Side-chain swaps in a minibinder against the ribonuclease VapC

VapC is a ribonuclease that serves as the toxin in a family of bacterial toxin–antitoxin systems. The site considered here was largely helical, with a short loop alongside, and the binder had 79 residues. None of the binders was made or assayed, and all structures and outcomes were computed.

Target sequence: MIAVDTNILIYAHRRETDLNVAATAELVRLAEGTEPWTLPVFCLTEFMRVVTHQRVFNPPSTIAQAMDFINGIVAAPTCHVALPGADFLQHLETTVRRADARGNLMFDAQIAALCREHGIAAILTNDRDFERFDRLQVRYLDKASGRTDKG

Starting binder: SDEVLEALLESPELRRRGIAALKEIVKDKGDTRANLIKSNLAQAGDDDDEDVLRFAMRHLPDEDQERLRRKFAEILAEQ

Predicted complex (target, then binder):
Amino acid sequence: MIAVDTNILIYAHRRETDLNVAATAELVRLAEGTEPWTLPVFCLTEFMRVVTHQRVFNPPSTIAQAMDFINGIVAAPTCHVALPGADFLQHLETTVRRADARGNLMFDAQIAALCREHGIAAILTNDRDFERFDRLQVRYLDKASGRTDKG
Amino acid sequence: SDEVLEALLESPELRRRGIAALKEIVKDKGDTRANLIKSNLAQAGDDDDEDVLRFAMRHLPDEDQERLRRKFAEILAEQ
Repeated sequence: MIAVDTNILIYAHRRETDLNVAATAELVRLAEGTEPWTLPVFCLTEFMRVVTHQRVFNPPSTIAQAMDFINGIVAAPTCHVALPGADFLQHLETTVRRADARGNLMFDAQIAALCREHGIAAILTNDRDFERFDRLQVRYLDKASGRTDKG
Repeated sequence: SDEVLEALLESPELRRRGIAALKEIVKDKGDTRANLIKSNLAQAGDDDDEDVLRFAMRHLPDEDQERLRRKFAEILAEQ
């Protein structure tokens, strides 16, 4: 099972991004496949923050546009939204201590901790900071297919 | 070799008619490809019709691409 990070959603949502074609293709592949895949809830909230931000995108996405995108993706039968469970804080502490995660890395650490809690061993992202988290295999988008699905 | 698409993209009026045809093809579909195309349509401003049509022809299933290409040919024949 693989988790999908915020930046993949942003690329697939905003056509002007360099990785739009690659991110769209990968979301389609996951949605049309047979293997379950996961959207961490923290990635959905961060997606909303980024795409509606007028200093990041011009014009920024409206709330309706951003939520319609999320709803269209989560409608896929293979897609599962992951929420923090009862033991999340324990997993967060372990994750942060083992990676020595500080400051800005904390957002990635909460995603990695959620993956740990749910037994998710891989994440699709273009953020190399995820390589700091043990027990989590990082897969990257590639503009040309076949480069690598793994970090 | 998508000569029909390129001909349709030559004028704003032809592009608008192409968008209308695309909307009809996807309106009752709920699969991921259709939902991504609907998201592109919802984001489109006046200058985005070409980009949306190219996105659709990249991501629609082959049979829907062919349906759309046939609609484009009909539109062009009316010129």

At the start, the binder's third helix ran from the target's Val28, Ala31 and Glu32, past Phe69, Gly72 and Ile73, to His13, Gln65 and the loop residue Arg15. Its fourth helix met the target's Arg15, Val21 and Thr24. Each variant was built on, and compared with, the best design so far, initially the starting binder.

The Leu36→Val/Val52→Gln variant ranked far lower for predicted binding. In the third helix, Leu36 had rested against the target's Phe69 and Ile73, while Val52 in the fourth only grazed the target's Arg15. The variant could not be placed reliably. A shorter valine may have fallen short of the hydrophobic patch, though either swap could have been responsible.

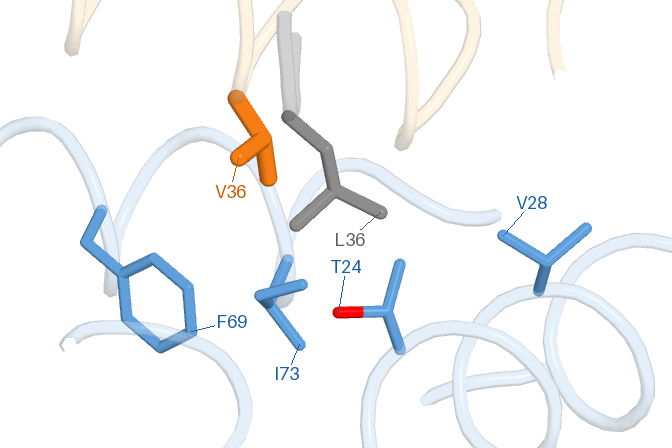
Leu36→Val, overlaid on the earlier pose near Phe69 and Ile73, with the old side chain gray, the new one orange and target residues blue. These views use one predicted model apiece and draw its polar contacts as dashes; a bond that most other predictions lack is treated as absent in the text.

In the Ala42→His/Gln43→His variant, the modelled hold on the target was much weaker. Both positions lay in the third helix, where the Ala42 backbone had hydrogen-bonded to the target's Gln65, and Gln43 to the target's His13. No dependable binding mode emerged, perhaps because the rings crowded this polar corner.

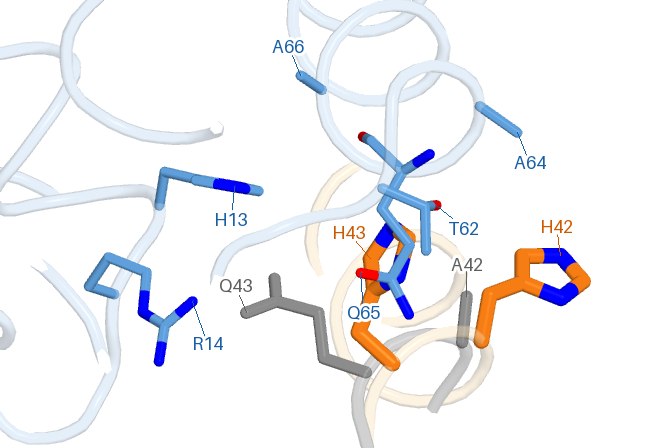
Ala42→His/Gln43→His, overlaid on the earlier pose near the target's His13 and Gln65.

Computationally, the binder carrying Asp48→Glu/Phe55→Tyr bound less favorably. In the fourth helix, Glu48 failed to keep the aspartate's salt bridge to the target's Arg15, although the binder's Asp49 formed one instead. Phe55 had lain against the target's Arg15 and Thr24, whereas Tyr55 only brushed Asn20 and Thr24. Retaining charge and aromatic character was apparently not enough.

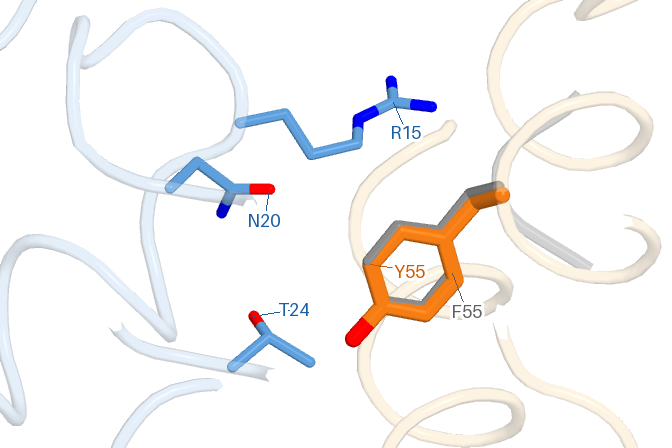
Phe55→Tyr beside the target's Arg15, Asn20 and Thr24.

Asn40→Leu/Gln43→Glu made predicted binding much weaker. These third-helix amides had hydrogen-bonded to the target's Arg15 and His13, respectively. The variant's position was uncertain, but leucine has no polar side-chain group and glutamate cannot donate a hydrogen bond as glutamine does, so either swap could have been costly.

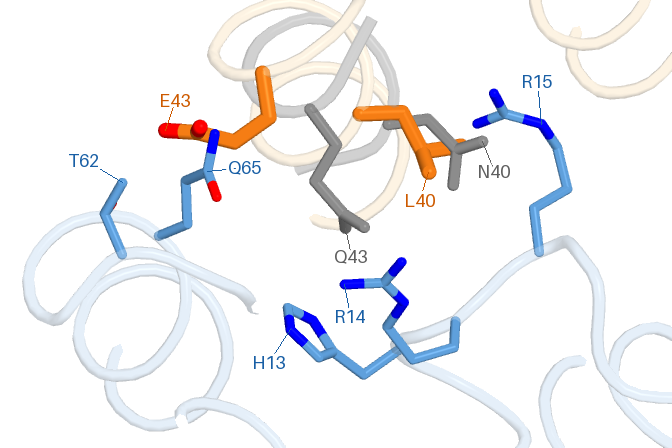
Asn40→Leu/Gln43→Glu, overlaid on the earlier pose near the target's His13 and Arg15.

With Arg33→Glu, the binder was expected to associate far less readily. Arg33, in the third helix, had leaned on the target's Val28 and formed a salt bridge with its Glu32. This swap alone left no trustworthy complex, plausibly because attraction between opposite charges became repulsion.

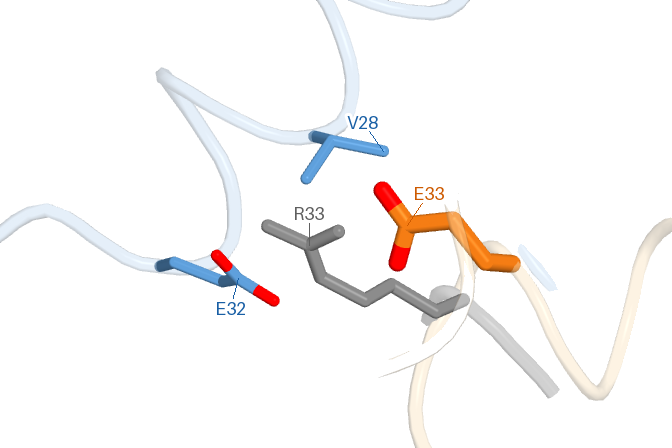
Arg33→Glu, overlaid on the earlier pose near the target's Val28 and Glu32.

On the prediction, Ser39→Gln/Gln43→Asn would make binding much weaker. Ser39, in the third helix, had made only glancing contact with the target's His13 and Phe69. The swaps lengthened that side chain and shortened the one already bonded to His13. With no reliable placement, their effects could not be separated.

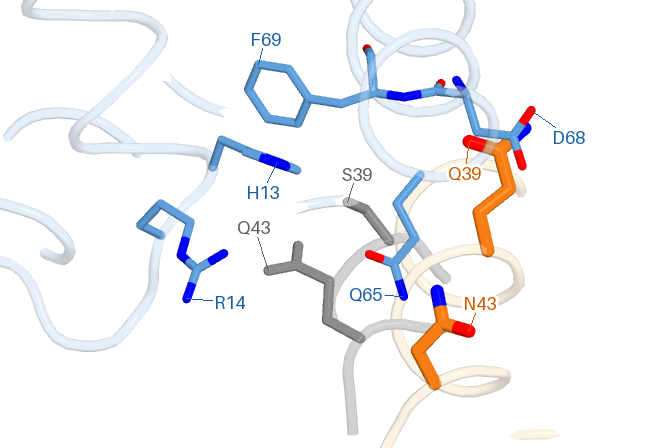
Ser39→Gln/Gln43→Asn, overlaid on the earlier pose near the target's His13, Gln65 and Phe69.

The Ser39→Asn/Arg67→Glu variant ranked higher for predicted binding. Unlike serine, Asn39 hydrogen-bonded to both the backbone and side chain of the target's His13, and nestled against Phe69. Position 67, in the fifth helix, made no lasting contact before or after, so Asn39 was the likelier contributor, though it was not isolated. The binder's Asp51 gained a salt bridge to the target's Arg15, while Asn40 lost its hydrogen bond there and Leu36 left the target's Phe69. Both swaps were carried forward.

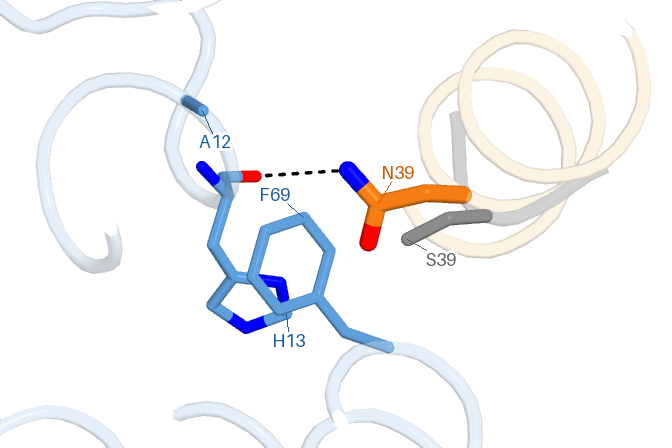
Ser39→Asn beside the target's Ala12, His13 and Phe69.

In the Leu36→Phe/Arg58→Leu variant, the computed hold was far weaker than in this updated design. Leu36 had sat against the target's Ile73, and Arg58, in the fourth helix, had skimmed the target's Val21. The new arrangement was uncertain. Together with the earlier valine, this hinted that position 36 was sensitive to shape, although neither swap there was made alone.

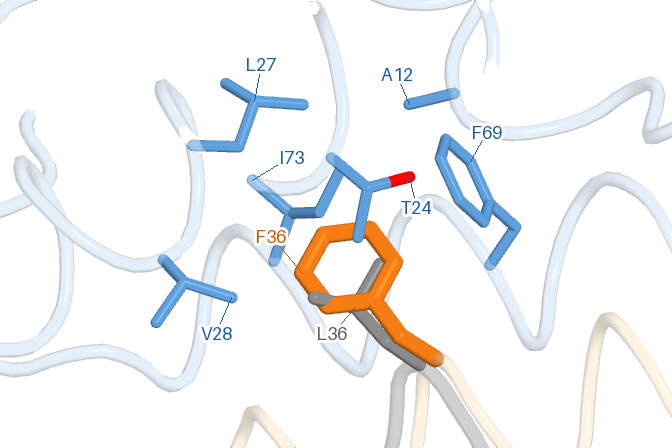
Leu36→Phe among the target's Thr24, Val28, Phe69 and Ile73.

The binder carrying Thr32→Ser/Gln43→Arg was computed to bind much less favorably. Thr32, in the third helix, had touched the target's Ala31, and Gln43 had bonded to the target's His13 backbone. No convincing complex was found. Serine offered less surface, and arginine would have brought positive charge near the target's Arg14 and Arg15.

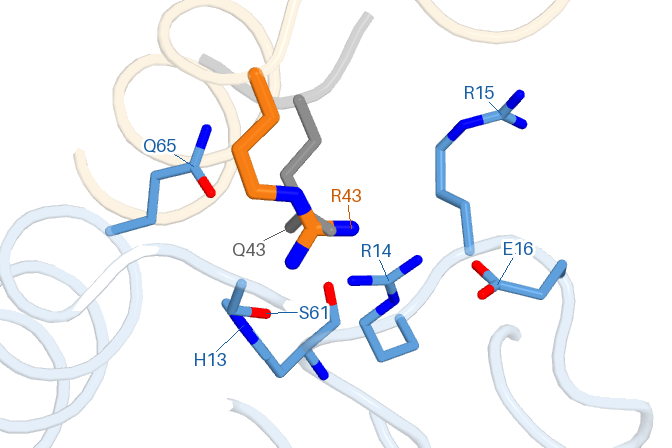
Gln43→Arg, overlaid on the earlier pose near the target's His13, Arg14 and Arg15.

Thr32→Ile/Asp51→Ser made predicted binding stronger. Where threonine had reached only the target's Ala31, Ile32 also covered Val28, Glu32 and Ile73, suggesting that a larger hydrophobic group suited this patch. In the fourth helix, Ser51 replaced a salt bridge to the target's Arg15 with a hydrogen bond, and the binder's Asn40 regained its own bond to that arginine. Leu36 lost touch with the target's Ile73. The credit could not be divided, and both swaps were kept.

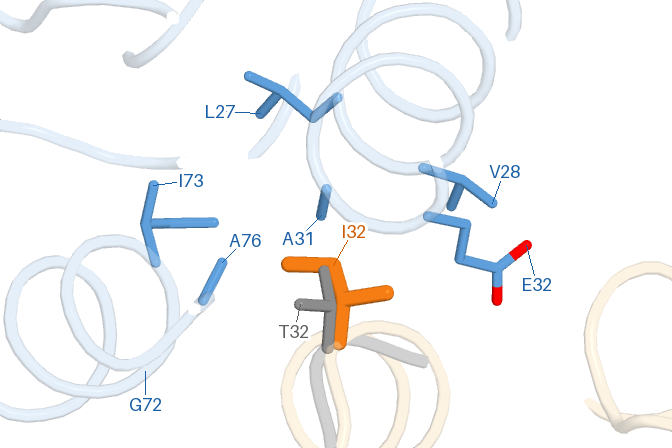
Thr32→Ile beside the target's Val28, Ala31, Glu32 and Ile73.

With Arg33→Leu/Asn40→Phe, the binder was predicted to associate far less readily than the best design so far. The new hydrophobic side chains could supply neither the salt bridge to the target's Glu32 nor the hydrogen bond to its Arg15. That may explain why no credible binding mode remained.

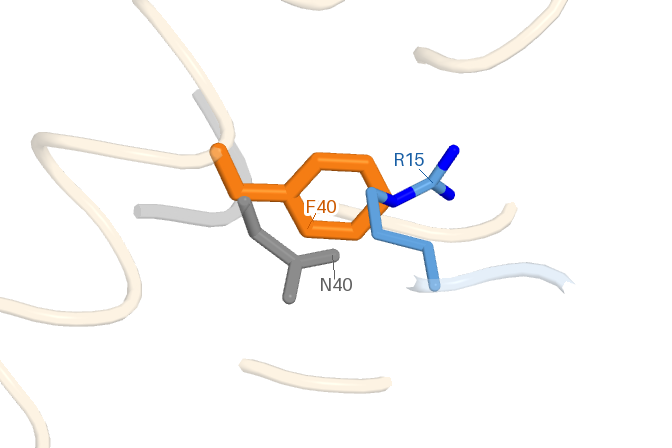
Asn40→Phe, overlaid on the earlier pose near the target's Arg15.

According to the prediction, Ile32→Val/Arg58→Ile would weaken binding. Val32 kept only the target's Ala31 from the patch that isoleucine had covered. Ile58 sat more firmly against the target's Val21, and the binder's Leu36 and His59 gained contacts, but these apparently did not compensate. The smaller side chain at position 32 was a plausible cause.

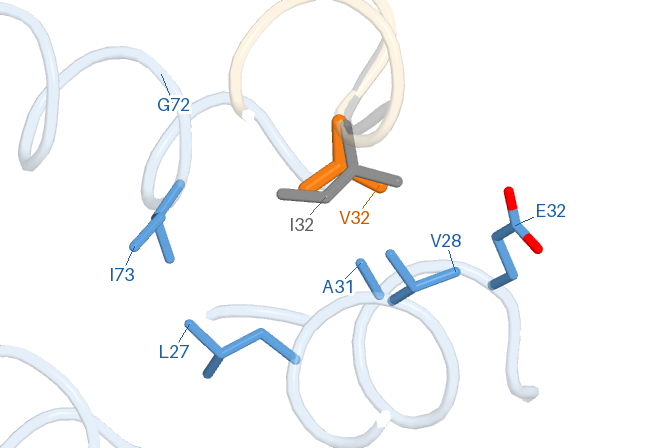
Ile32→Val near the target's Val28, Ala31, Glu32 and Ile73.

The His59→Phe variant ranked higher for predicted binding. In the fourth helix, histidine had contacted the target's Thr24, whereas phenylalanine spread across Val21, Thr24 and Ala25. The binder's Leu36 also settled against the target's Thr24 and Phe69, although Gln43 lost a hydrogen bond to the target's His13. This lone swap earned the credit, probably because a nonpolar ring suited the largely nonpolar surface, and it was retained.

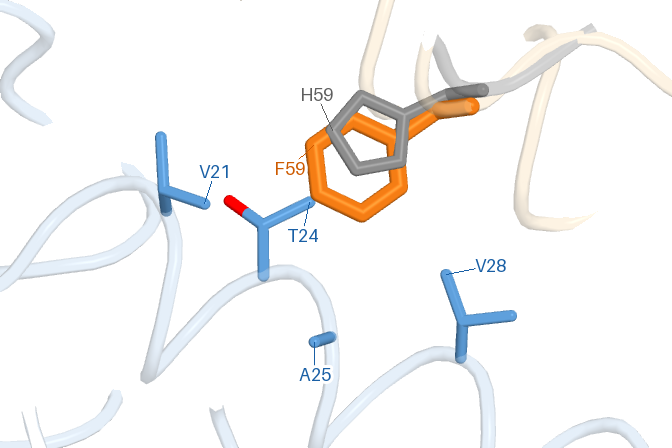
His59→Phe beside the target's Val21, Thr24, Ala25 and Val28.

In the Asn40→Glu/Arg58→Ile variant, the modelled hold was much weaker than in the Phe59 design. Glu40 formed a salt bridge with the target's Arg15 in place of asparagine's hydrogen bond. However, Ile58 lost the arginine's contact with the target's Val21, and the binder's Gln43 no longer lay against Arg15. A new charge pair thus did not guarantee an improvement.

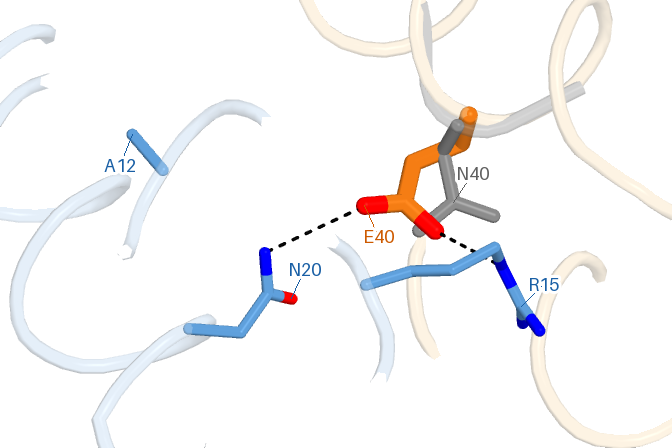
Asn40→Glu near the target's Ala12, Arg15 and Asn20.

Computationally, the binder carrying Arg33→Lys/Gln43→Asn bound less favorably. Lys33 preserved the contact with the target's Val28 and the salt bridge to Glu32. Gln43 had by now been lying along the target's His13, Arg14 and Arg15, but Asn43 kept only a bond to the His13 backbone. The binder's Leu36 also left the target's Phe69. The shorter reach at position 43 seemed the likelier cause.

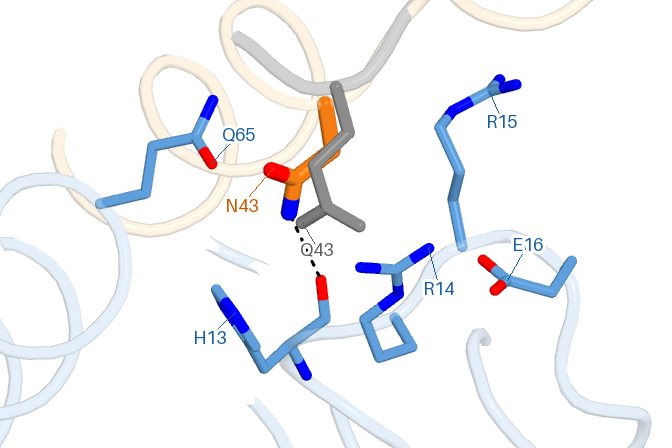
Gln43→Asn beside the target's His13, Arg14 and Arg15.

Asn40→Tyr made predicted binding much weaker. Tyr40 still touched the target's Arg15, but exchanged the hydrogen bond to it for bonds to Asn20 and the Ala12 backbone. Meanwhile, the binder's Leu36 lost the target's Thr24 and Phe69, and Gln43 sat less closely against the target's His13 despite gaining a hydrogen bond to it. The bulky ring may have displaced its neighbors, consistent with a position where only the compact asparagine had fared well.

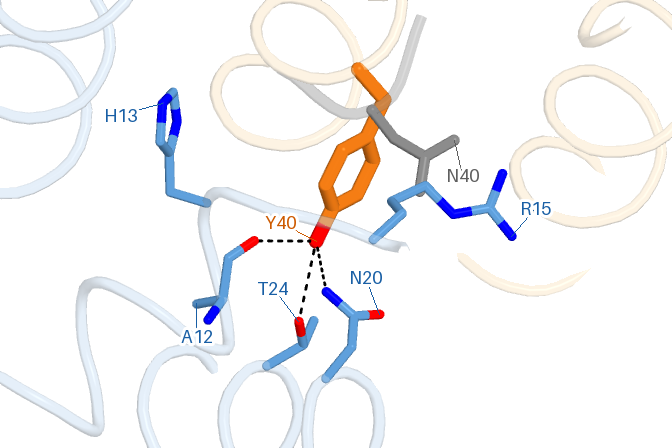
Asn40→Tyr among the target's Ala12, Arg15 and Asn20.

With Ala44→His/Phe55→Leu, the binder was expected to associate far less readily. Ala44, in a loop, had grazed the target's Arg15, and Phe55 had rested on the target's Thr24. Neither replacement held a lasting contact, and Leu36 again lost the target's Thr24 and Phe69. New contacts from Arg58 and Phe59 to the target's Thr148 and Val28, respectively, did not offset this. Phenylalanine may have helped seat the two helices.

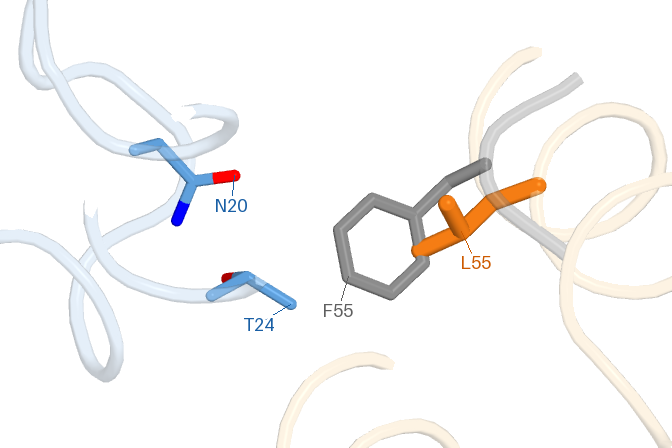
Phe55→Leu near the target's Asn20 and Thr24.

On the prediction, Asn35→Thr/Val52→Tyr would make binding much weaker. In the third helix, Thr35 still touched the target's Gly72 but lacked asparagine's hydrogen bond to its backbone. Tyr52 gained contact with the target's Arg15, while the binder's Ile32, Arg33 and Leu36 each lost part of their footing. Either the missing bond or the added bulk could have unsettled that helix.

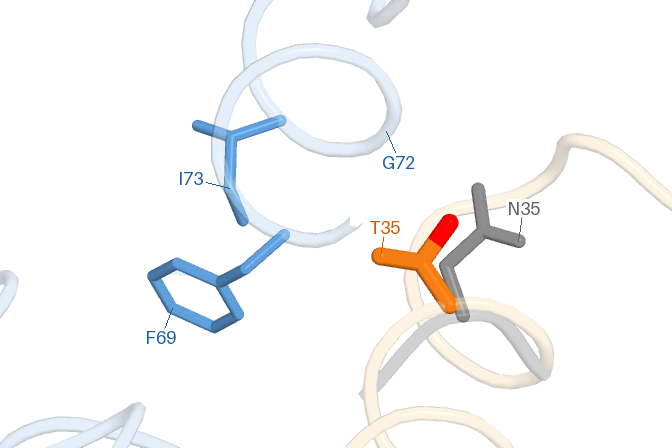
Asn35→Thr beside the target's Phe69, Gly72 and Ile73.

The best design overall carried Thr32→Ile/Ser39→Asn/Asp51→Ser/His59→Phe/Arg67→Glu. Its predicted binding was far better than that of the starting binder, and its interface was modelled with confidence.

Final binder: SDEVLEALLESPELRRRGIAALKEIVKDKGDIRANLIKNNLAQAGDDDDESVLRFAMRFLPDEDQEELRRKFAEILAEQ

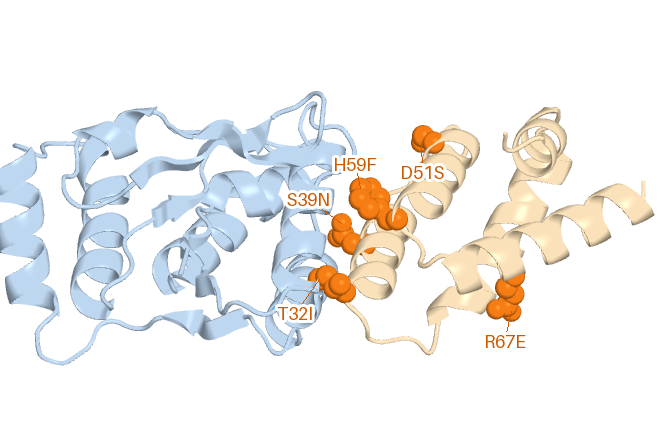
The final complex, with the target pale blue, the binder pale orange and side chains that differ from the start as orange spheres.

The predictions favored well-fitted hydrophobic side chains over the target's helices: binder Ile32 against Ala31 and Ile73, Leu36 against Thr24 and Phe69, Phe55 against Thr24, and Phe59 across Val21, Thr24 and Ala25. They favored neutral amides of the appropriate length at the polar sites: binder Asn35 for the target's Gly72 backbone, Asn39 and Gln43 for His13, and Asn40 for Arg15, which was also held by the binder's Asp48 and Ser51. Position 33 appeared to need a positive charge facing the target's Glu32.

The predictions disfavored charge reversal at binder position 33 and a bulky ring at position 40. Less certainly, because the swaps came in pairs, they also disfavored smaller side chains at position 32, larger ones at 52, and the replacements tried for Asn35, Leu36, Gln43, Phe55 and Arg58. New contacts tended to accompany better predicted binding only when most neighboring contacts survived.